Mutations in a minibinder against a bacterial DUF302 domain-containing protein

The target, a DUF302 domain-containing protein: MRHWLLSIFALVLFIPAAHAADNGLVTIKSAHSVPVTINRLEAMLRKKGMTIFARVDHQRGAKKVKLSLRPTTLLIFGNPRLGTPLMQCKQTVGIDLPQKILAWEDAKGQVWLTYNDPQYLAERHGLGTCGAAVVRKMSMALHHFAEAAAGH

The 70-residue starting binder: PFSERFRDFWRPYLSDELYDRIFDGDADDLSAAERAELDAAFERAFGDPRFDALQNDPDNDAFWDFLLNF

Predicted complex (target, then binder):
Amino acid sequence: MRHWLLSIFALVLFIPAAHAADNGLVTIKSAHSVPVTINRLEAMLRKKGMTIFARVDHQRGAKKVKLSLRPTTLLIFGNPRLGTPLMQCKQTVGIDLPQKILAWEDAKGQVWLTYNDPQYLAERHGLGTCGAAVVRKMSMALHHFAEAAAGH
Amino acid sequence: PFSERFRDFWRPYLSDELYDRIFDGDADDLSAAERAELDAAFERAFGDPRFDALQNDPDNDAFWDFLLNF
Repeated sequence: MRHWLLSIFALVLFIPAAHAADNGLVTIKSAHSVPVTINRLEAMLRKKGMTIFARVDHQRGAKKVKLSLRPTTLLIFGNPRLGTPLMQCKQTVGIDLPQKILAWEDAKGQVWLTYNDPQYLAERHGLGTCGAAVVRKMSMALHHFAEAAAGH
Repeated sequence: PFSERFRDFWRPYLSDELYDRIFDGDADDLSAAERAELDAAFERAFGDPRFDALQNDPDNDAFWDFLLNF
């Protein structure tokens, strides 16, 4: 009986969805279409003072060259307050910044958001403990913005 | 504007001077030393179970404003 209660508490403590796969991608489900998901994400990021650097509509790009692609749109955004400290740790981090979130529709019509796990990027660039507070802030912010844009 | 509950969470993590700059003053130009103090405070706060409760507050807009700007 006591072991069952400890198992319940451990289960509750370990209910983070599959936020990071072994490839460093975090993927969550969206309740909205790709255009609506990205519009919601952009509006919220702008309200929070983030710079929107680019919106890349990959489906439109595919159409221009007469290839088909299900809806796939990338939003690139950032805040130098968060990005600059990481590049001060290791300038090569700049190849993976500004941060970005992809909204995409799978073959079954389900829409997803996918982003790079900031902890994965920190490990890729060998940051160690440098910028650890910022890495964690980025992880929290990306998850929050993606969940809100997704309708959660 | 930061709620009293939000301010009270942070008070033990910050020096009185930095607390006053962030919550009652102008924090647009934190010094390198002030930035280092704040980063260390975040590292300690991330380990506090009450920090997660701030994220789940229905009025958590201030939480994200703080996180993104400091």

The site was mostly helical. Target Ala132, Ala133, Met140, Ala141, His144 and Phe145 formed a largely nonpolar surface, with positive charge from Lys48, Arg81, Arg136 and Lys137. The binder met it with helices 3 and 5, Phe51 of helix 4 and its terminal Phe70. All structures and binding outcomes here were computed, not measured. Each mutant was built on, and compared with, the best design up to that point, called the working design.

With p.Glu43Leu, predicted affinity rose. In binder helix 3, Glu43 had rested against target Ala132 and Ala133 and hydrogen bonded to the Ala133 backbone. Leucine gave up that bond but kept both alanine contacts. A hydrocarbon side chain probably suited their methyl groups better than a carboxylate, which is costly to strip of water. Leu43 entered the working design.

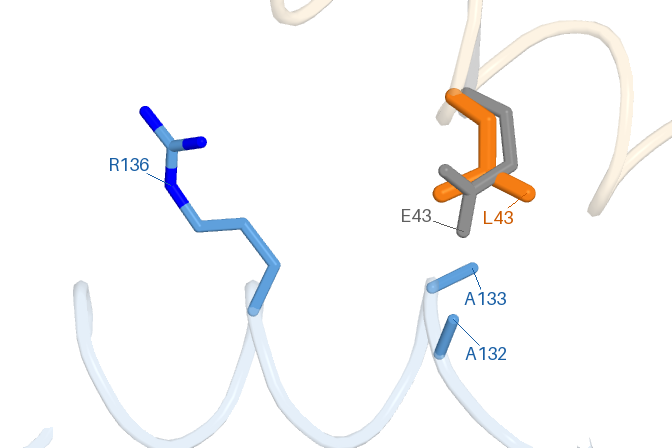
The p.Glu43Leu mutation beside target Ala132, Ala133 and Arg136, with the old side chain in gray, the new one in orange and target residues in blue. Only one of the repeated predictions is pictured each time, with dashes for its possible hydrogen bonds; the discussion ignores those that don't recur across predictions.

The mutant p.Trp64Leu + p.Asp65Phe scored far below the working design. In binder helix 5, Trp64 had covered target Met140, Ala141 and His144, hydrogen bonding to the histidine. Leu64 touched target Lys48, Ala141, His144 and Phe145, without that bond or Met140. Phe65 found no lasting partner where aspartate had formed a salt bridge with Lys48. Binder Phe63 also lost Met140, and binder Leu68 lost Lys48. Either mutation could have been responsible, and neither was kept.

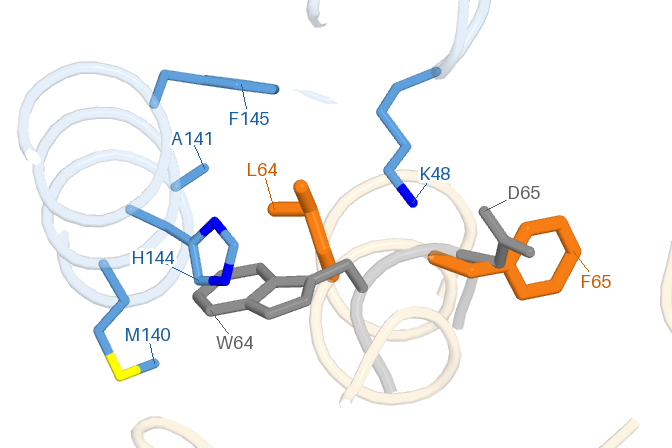
The p.Trp64Leu + p.Asp65Phe mutations with target Lys48, Met140, Ala141, His144 and Phe145.

For p.Trp64Gly, predicted affinity fell sharply. The mutant could not be placed reliably on the target, so its contacts were unknown. Glycine removed the whole ring system that had lain over target Met140, Ala141 and His144, and it also tends to destabilize helices. Both effects may have contributed, and tryptophan stayed.

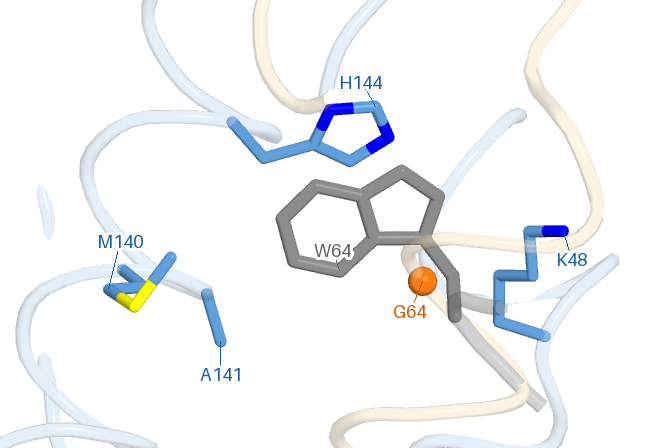
The p.Trp64Gly mutation with target Lys48, Met140, Ala141 and His144.

The mutation p.Asp28Ala was predicted to be tolerated, with no clear gain. Asp28, in a binder loop, had made no consistent contact, and alanine only grazed target Arg81. This side chain seemed to matter little, and the mutation was not carried forward.

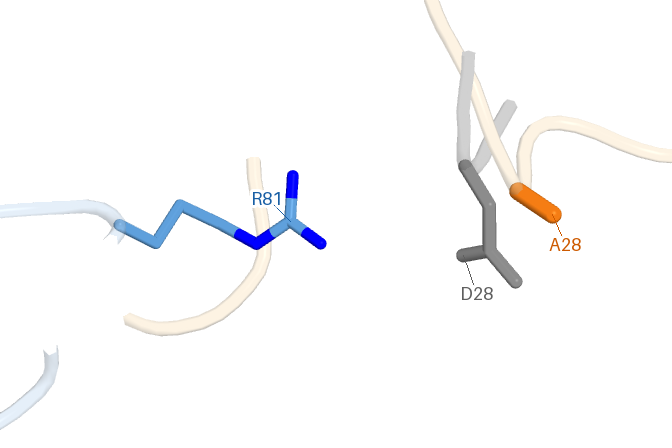
The p.Asp28Ala mutation with target Arg81.

Predicted affinity was lower for p.Arg35Val + p.Phe70Leu. Arg35, in binder helix 3, had sat near the positive charges of target Arg81 and Lys137, whereas valine stayed out of contact. Leu70 preserved the terminal residue's backbone hydrogen bond to Lys137, but binder Leu68 came away from target Lys48. Removing an apparent repulsion should have helped, yet any benefit was outweighed. The cost could not be assigned to one mutation, and both were dropped.

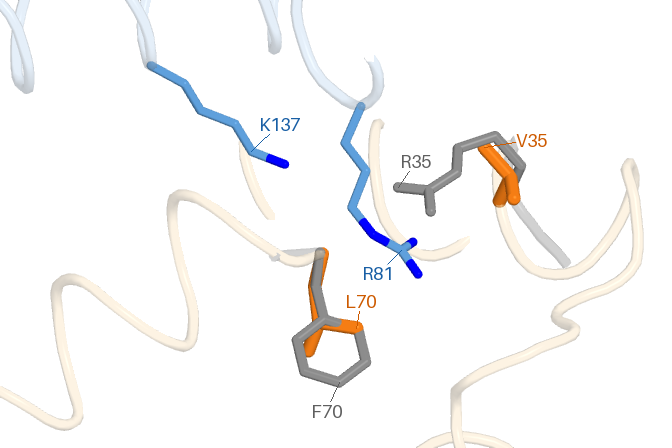
The p.Arg35Val + p.Phe70Leu mutations with target Arg81 and Lys137.

Predicted affinity fell with p.Trp64Phe. The smaller ring still met target Ala141 and His144, but it missed Met140 and could not hydrogen bond to the histidine. Binder Leu68 also lost target Phe145. Aromatic character alone was apparently not enough, perhaps because the patch needed the breadth of an indole. Trp64 remained.

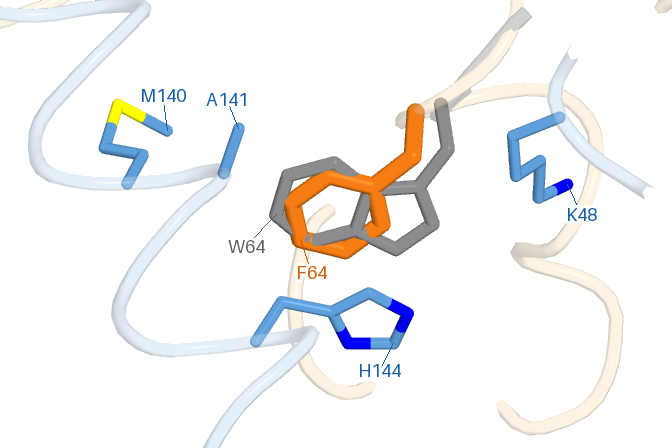
The p.Trp64Phe mutation with target Lys48, Met140, Ala141 and His144.

The pair p.Phe63Leu + p.Asp65Ala was predicted to be severely damaging. In binder helix 5, Phe63 had leaned on target Met140 and Asp65 had paired with target Lys48. No trustworthy arrangement of the mutant complex emerged. Alanine could not form the salt bridge and leucine offered less surface, but their effects were not separable here. The pair was discarded.

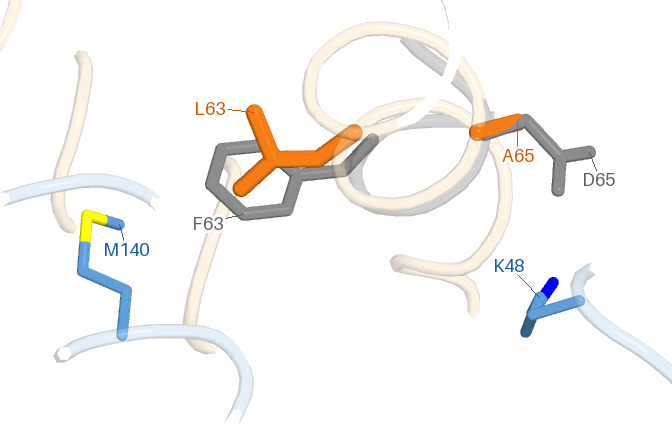
The p.Phe63Leu + p.Asp65Ala mutant laid onto the earlier design's pose, with target Lys48 and Met140.

With p.Phe70Ala, predicted affinity dropped steeply. The binder's terminal phenylalanine had made a backbone hydrogen bond to target Lys137, while alanine only brushed Lys137 and Arg81. Alanine has the same backbone atoms, so a bulky side chain presumably helped hold the chain end in position. Phenylalanine was retained.

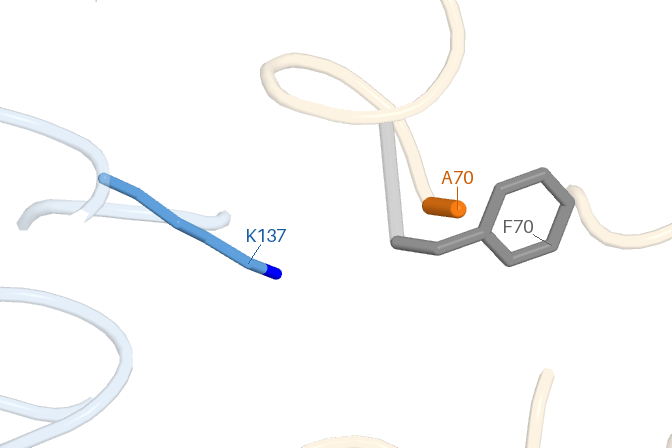
The p.Phe70Ala mutation with target Lys137.

The mutant p.Phe70Met scored about level with the working design. The backbone bond to target Lys137 survived, although binder Leu68 lost a contact with target Met50. Set beside alanine, this suggested that a long nonpolar side chain could do the job without a ring. It offered no advantage and was not adopted.

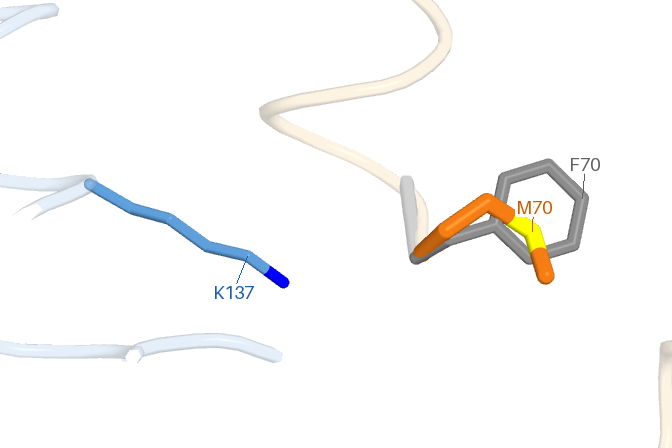
The p.Phe70Met mutation with target Lys137.

Predicted affinity was essentially unchanged by p.Asn69Glu. At the end of binder helix 5, a backbone hydrogen bond to target Arg81 gave way to a salt bridge with the same arginine, and binder Leu68 lost target Met50. Charge pairs near solvent often yield little because water already satisfies both partners, which may have applied here. Asn69 stayed.

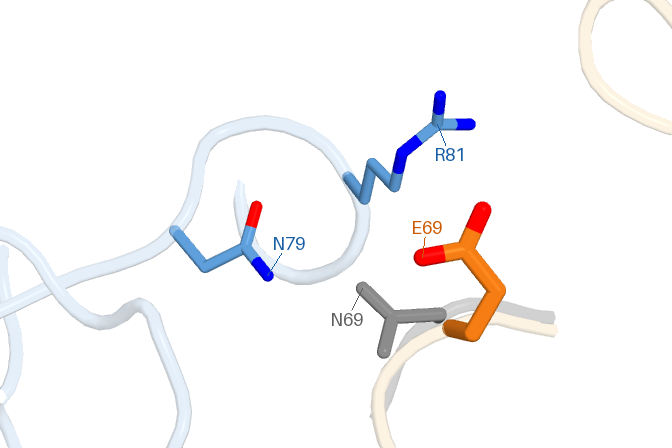
The p.Asn69Glu mutation with target Asn79 and Arg81.

The combination p.Phe42Leu + p.Phe63Ala was predicted to be tolerated, scoring much like the working design. In binder helix 3, Leu42 lay against target Lys137 as phenylalanine had, and binder Phe46 gained contact with that lysine. Ala63 no longer reached target Met140, and binder Trp64 lost its hydrogen bond to target His144. Neither the Phe63 ring nor that bond appeared essential in this setting. That cast suspicion on the loss of Asp65 in the two earlier pairs, without proving it. Neither mutation was kept.

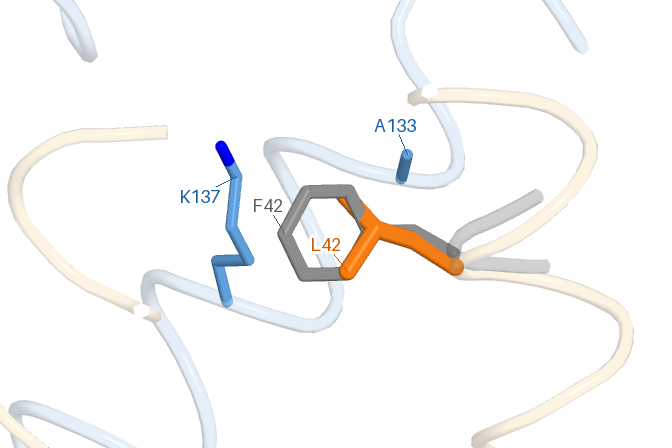
The p.Phe42Leu mutation with target Ala133 and Lys137.

The mutation p.Leu67Phe was predicted to be damaging. Like leucine, the new ring in binder helix 5 contacted target Lys137 and Met140, but binder Phe63 was parted from Met140. Since that contact had just looked dispensable, its loss was an incomplete explanation. The larger, rigid ring may have crowded a space that leucine already filled. Leu67 was retained.

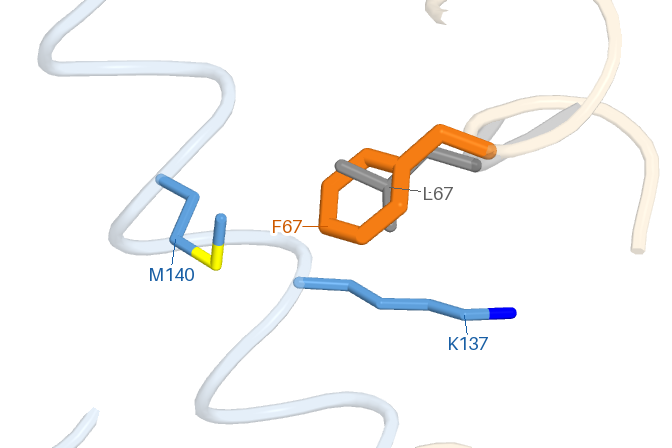
The p.Leu67Phe mutation with target Lys137 and Met140.

The mutant p.Ser3Glu + p.Gly47Asp scored above the working design. Neither position, in binder helices 1 and 3 respectively, engaged the target consistently before or after. Binder Trp64 even lost target Ala141, and binder Leu68 lost target Met50, so contacts did not explain the gain. Extra negative charge may have complemented the basic site, or the helices may have become more stable. Both mutations joined the working design, their individual contributions unknown.

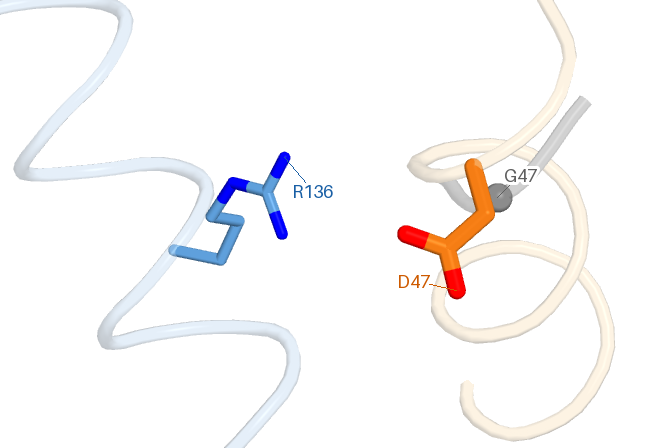
The p.Gly47Asp mutation with target Arg136.

Predicted affinity was far lower with p.Phe46Trp. In binder helix 3, Phe46 had nestled among target Ala133, Arg136, Lys137 and Met140. Tryptophan appeared instead against target Lys48, Ala141, His144 and Phe145, hydrogen bonding to His144 and, through backbone, to Lys48. This was the area that helix 5 had occupied, so the binder had changed pose. The indole was probably too large for the original spot, and Phe46 stayed.

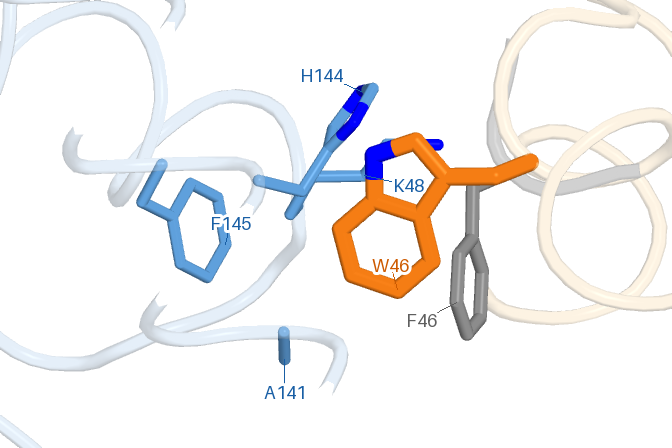
The p.Phe46Trp mutation, with the old binder laid onto the new pose and target Lys48, Ala141, His144 and Phe145 drawn.

The mutation p.Phe42Tyr was predicted to be advantageous. Tyrosine lay along target Lys137 just as phenylalanine had, and no new hydrogen bond explained the gain. A ring can cover the hydrocarbon stem of a lysine, and the hydroxyl may have suited the polar surroundings of its charged tip. Tyr42 became part of the working design.

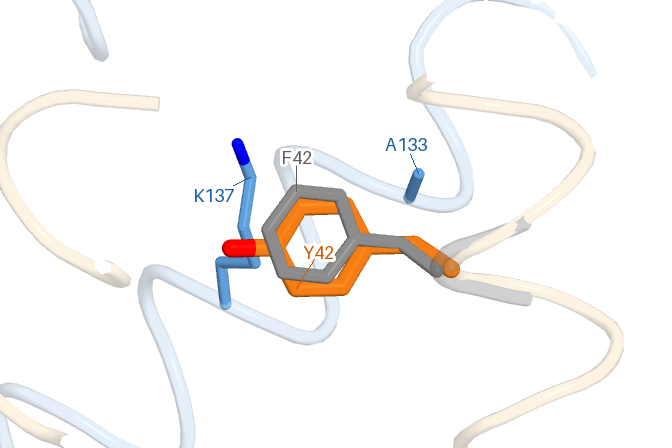
The p.Phe42Tyr mutation with target Ala133 and Lys137.

With p.Phe2Tyr + p.Asp29Asn, predicted affinity hardly moved. Binder position 2 in helix 1 and position 29 in a loop had no persistent target contact in either form. Conservative changes outside the interface plausibly had little to act on, and they were left out.

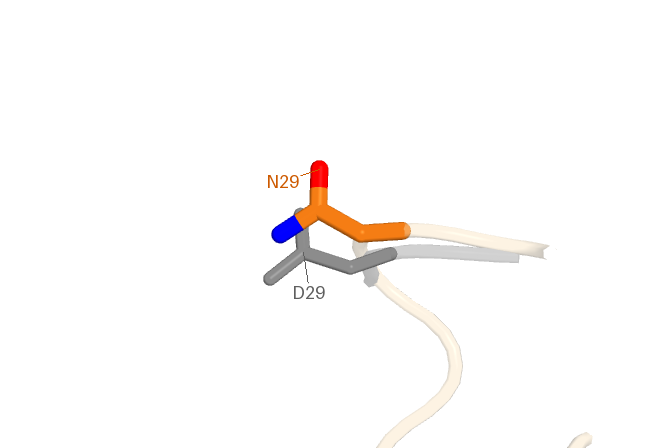
The p.Asp29Asn mutation, with no target residue close enough to be drawn.

For p.Trp64Tyr + p.Phe70Leu, predicted affinity fell. Binder Trp64 had spanned target Met140 and His144, but tyrosine reached only the histidine. Leu70 kept the backbone bond to target Lys137. The loss of Met140 echoed phenylalanine at position 64, although Leu70 had also appeared in an earlier lower-scoring pair and could have shared the blame. Neither mutation was adopted.

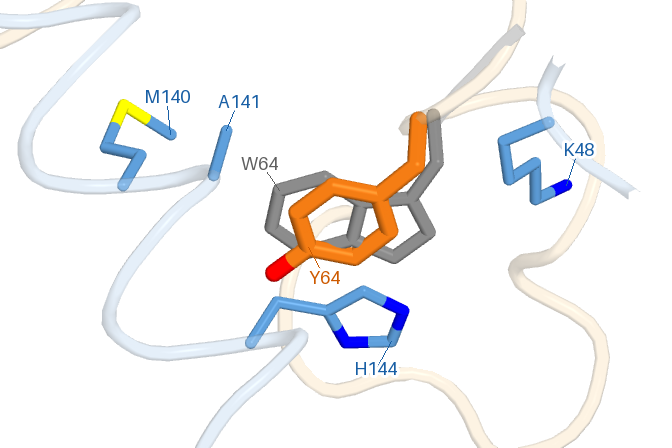
The p.Trp64Tyr mutation with target Lys48, Met140, Ala141 and His144.

The pair p.Leu43Phe + p.Phe70His scored far below the working design. Binder Phe43 still met target Ala132 and Ala133, and binder His70 still made the backbone bond to target Lys137, so contacts did not account for the drop. The ring might have fitted the alanines poorly, or histidine might have been too polar for the chain end. Both were set aside.

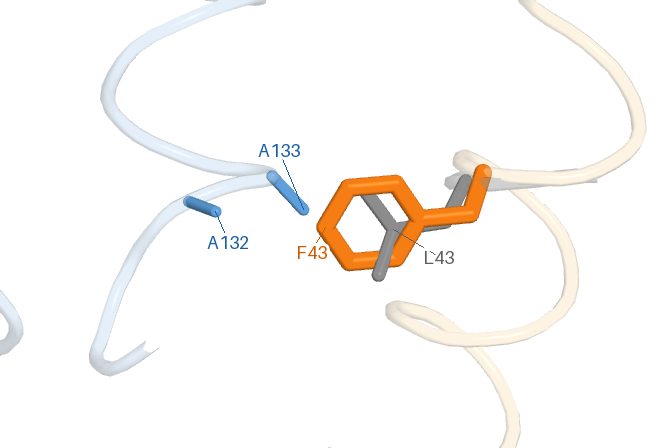
The p.Leu43Phe mutation with target Ala132 and Ala133.

The best design overall carried p.Ser3Glu + p.Phe42Tyr + p.Leu43Phe's parent leucine, from p.Glu43Leu, together with p.Gly47Asp. Its predicted affinity was far higher than that of the starting binder, and its interface was modelled with confidence.

The final sequence: PFEERFRDFWRPYLSDELYDRIFDGDADDLSAAERAELDAAYLRAFDDPRFDALQNDPDNDAFWDFLLNF

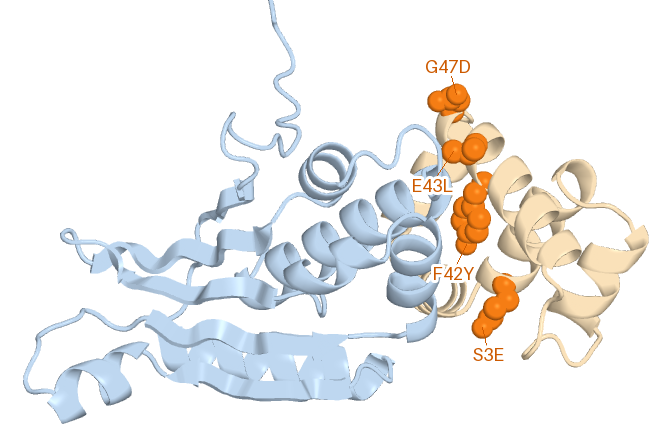
The whole final complex, with the target in pale blue, the binder in pale orange and side chains that differ from the start as orange spheres.

The predictions favored a closely fitted nonpolar cover over target Met140, supplied by binder Phe46, Phe51, Phe63, Trp64 and Leu67. Position 64 did best as tryptophan, bridging Met140 and His144, while positions 46 and 67 preferred phenylalanine and leucine to larger replacements. The ring at 63 seemed more expendable. Leucine at binder position 43 suited target Ala132 and Ala133, and tyrosine at 42 suited target Lys137. Binder position 70 favored a large nonpolar residue, phenylalanine or methionine, supporting its backbone bond to Lys137.

Binder Asp61 and Asp65 paired with target Lys48, while binder Leu68 lay against target Lys48 and Phe145. Asp65 looked worth preserving, though it was never changed alone, and the added acids at binder positions 3 and 47 were favored as a pair. The predictions argued against shrinking binder residue 64, trimming 70 to alanine, enlarging 46 or 67, or returning glutamate to 43, and a new salt bridge to target Arg81 brought no clear benefit.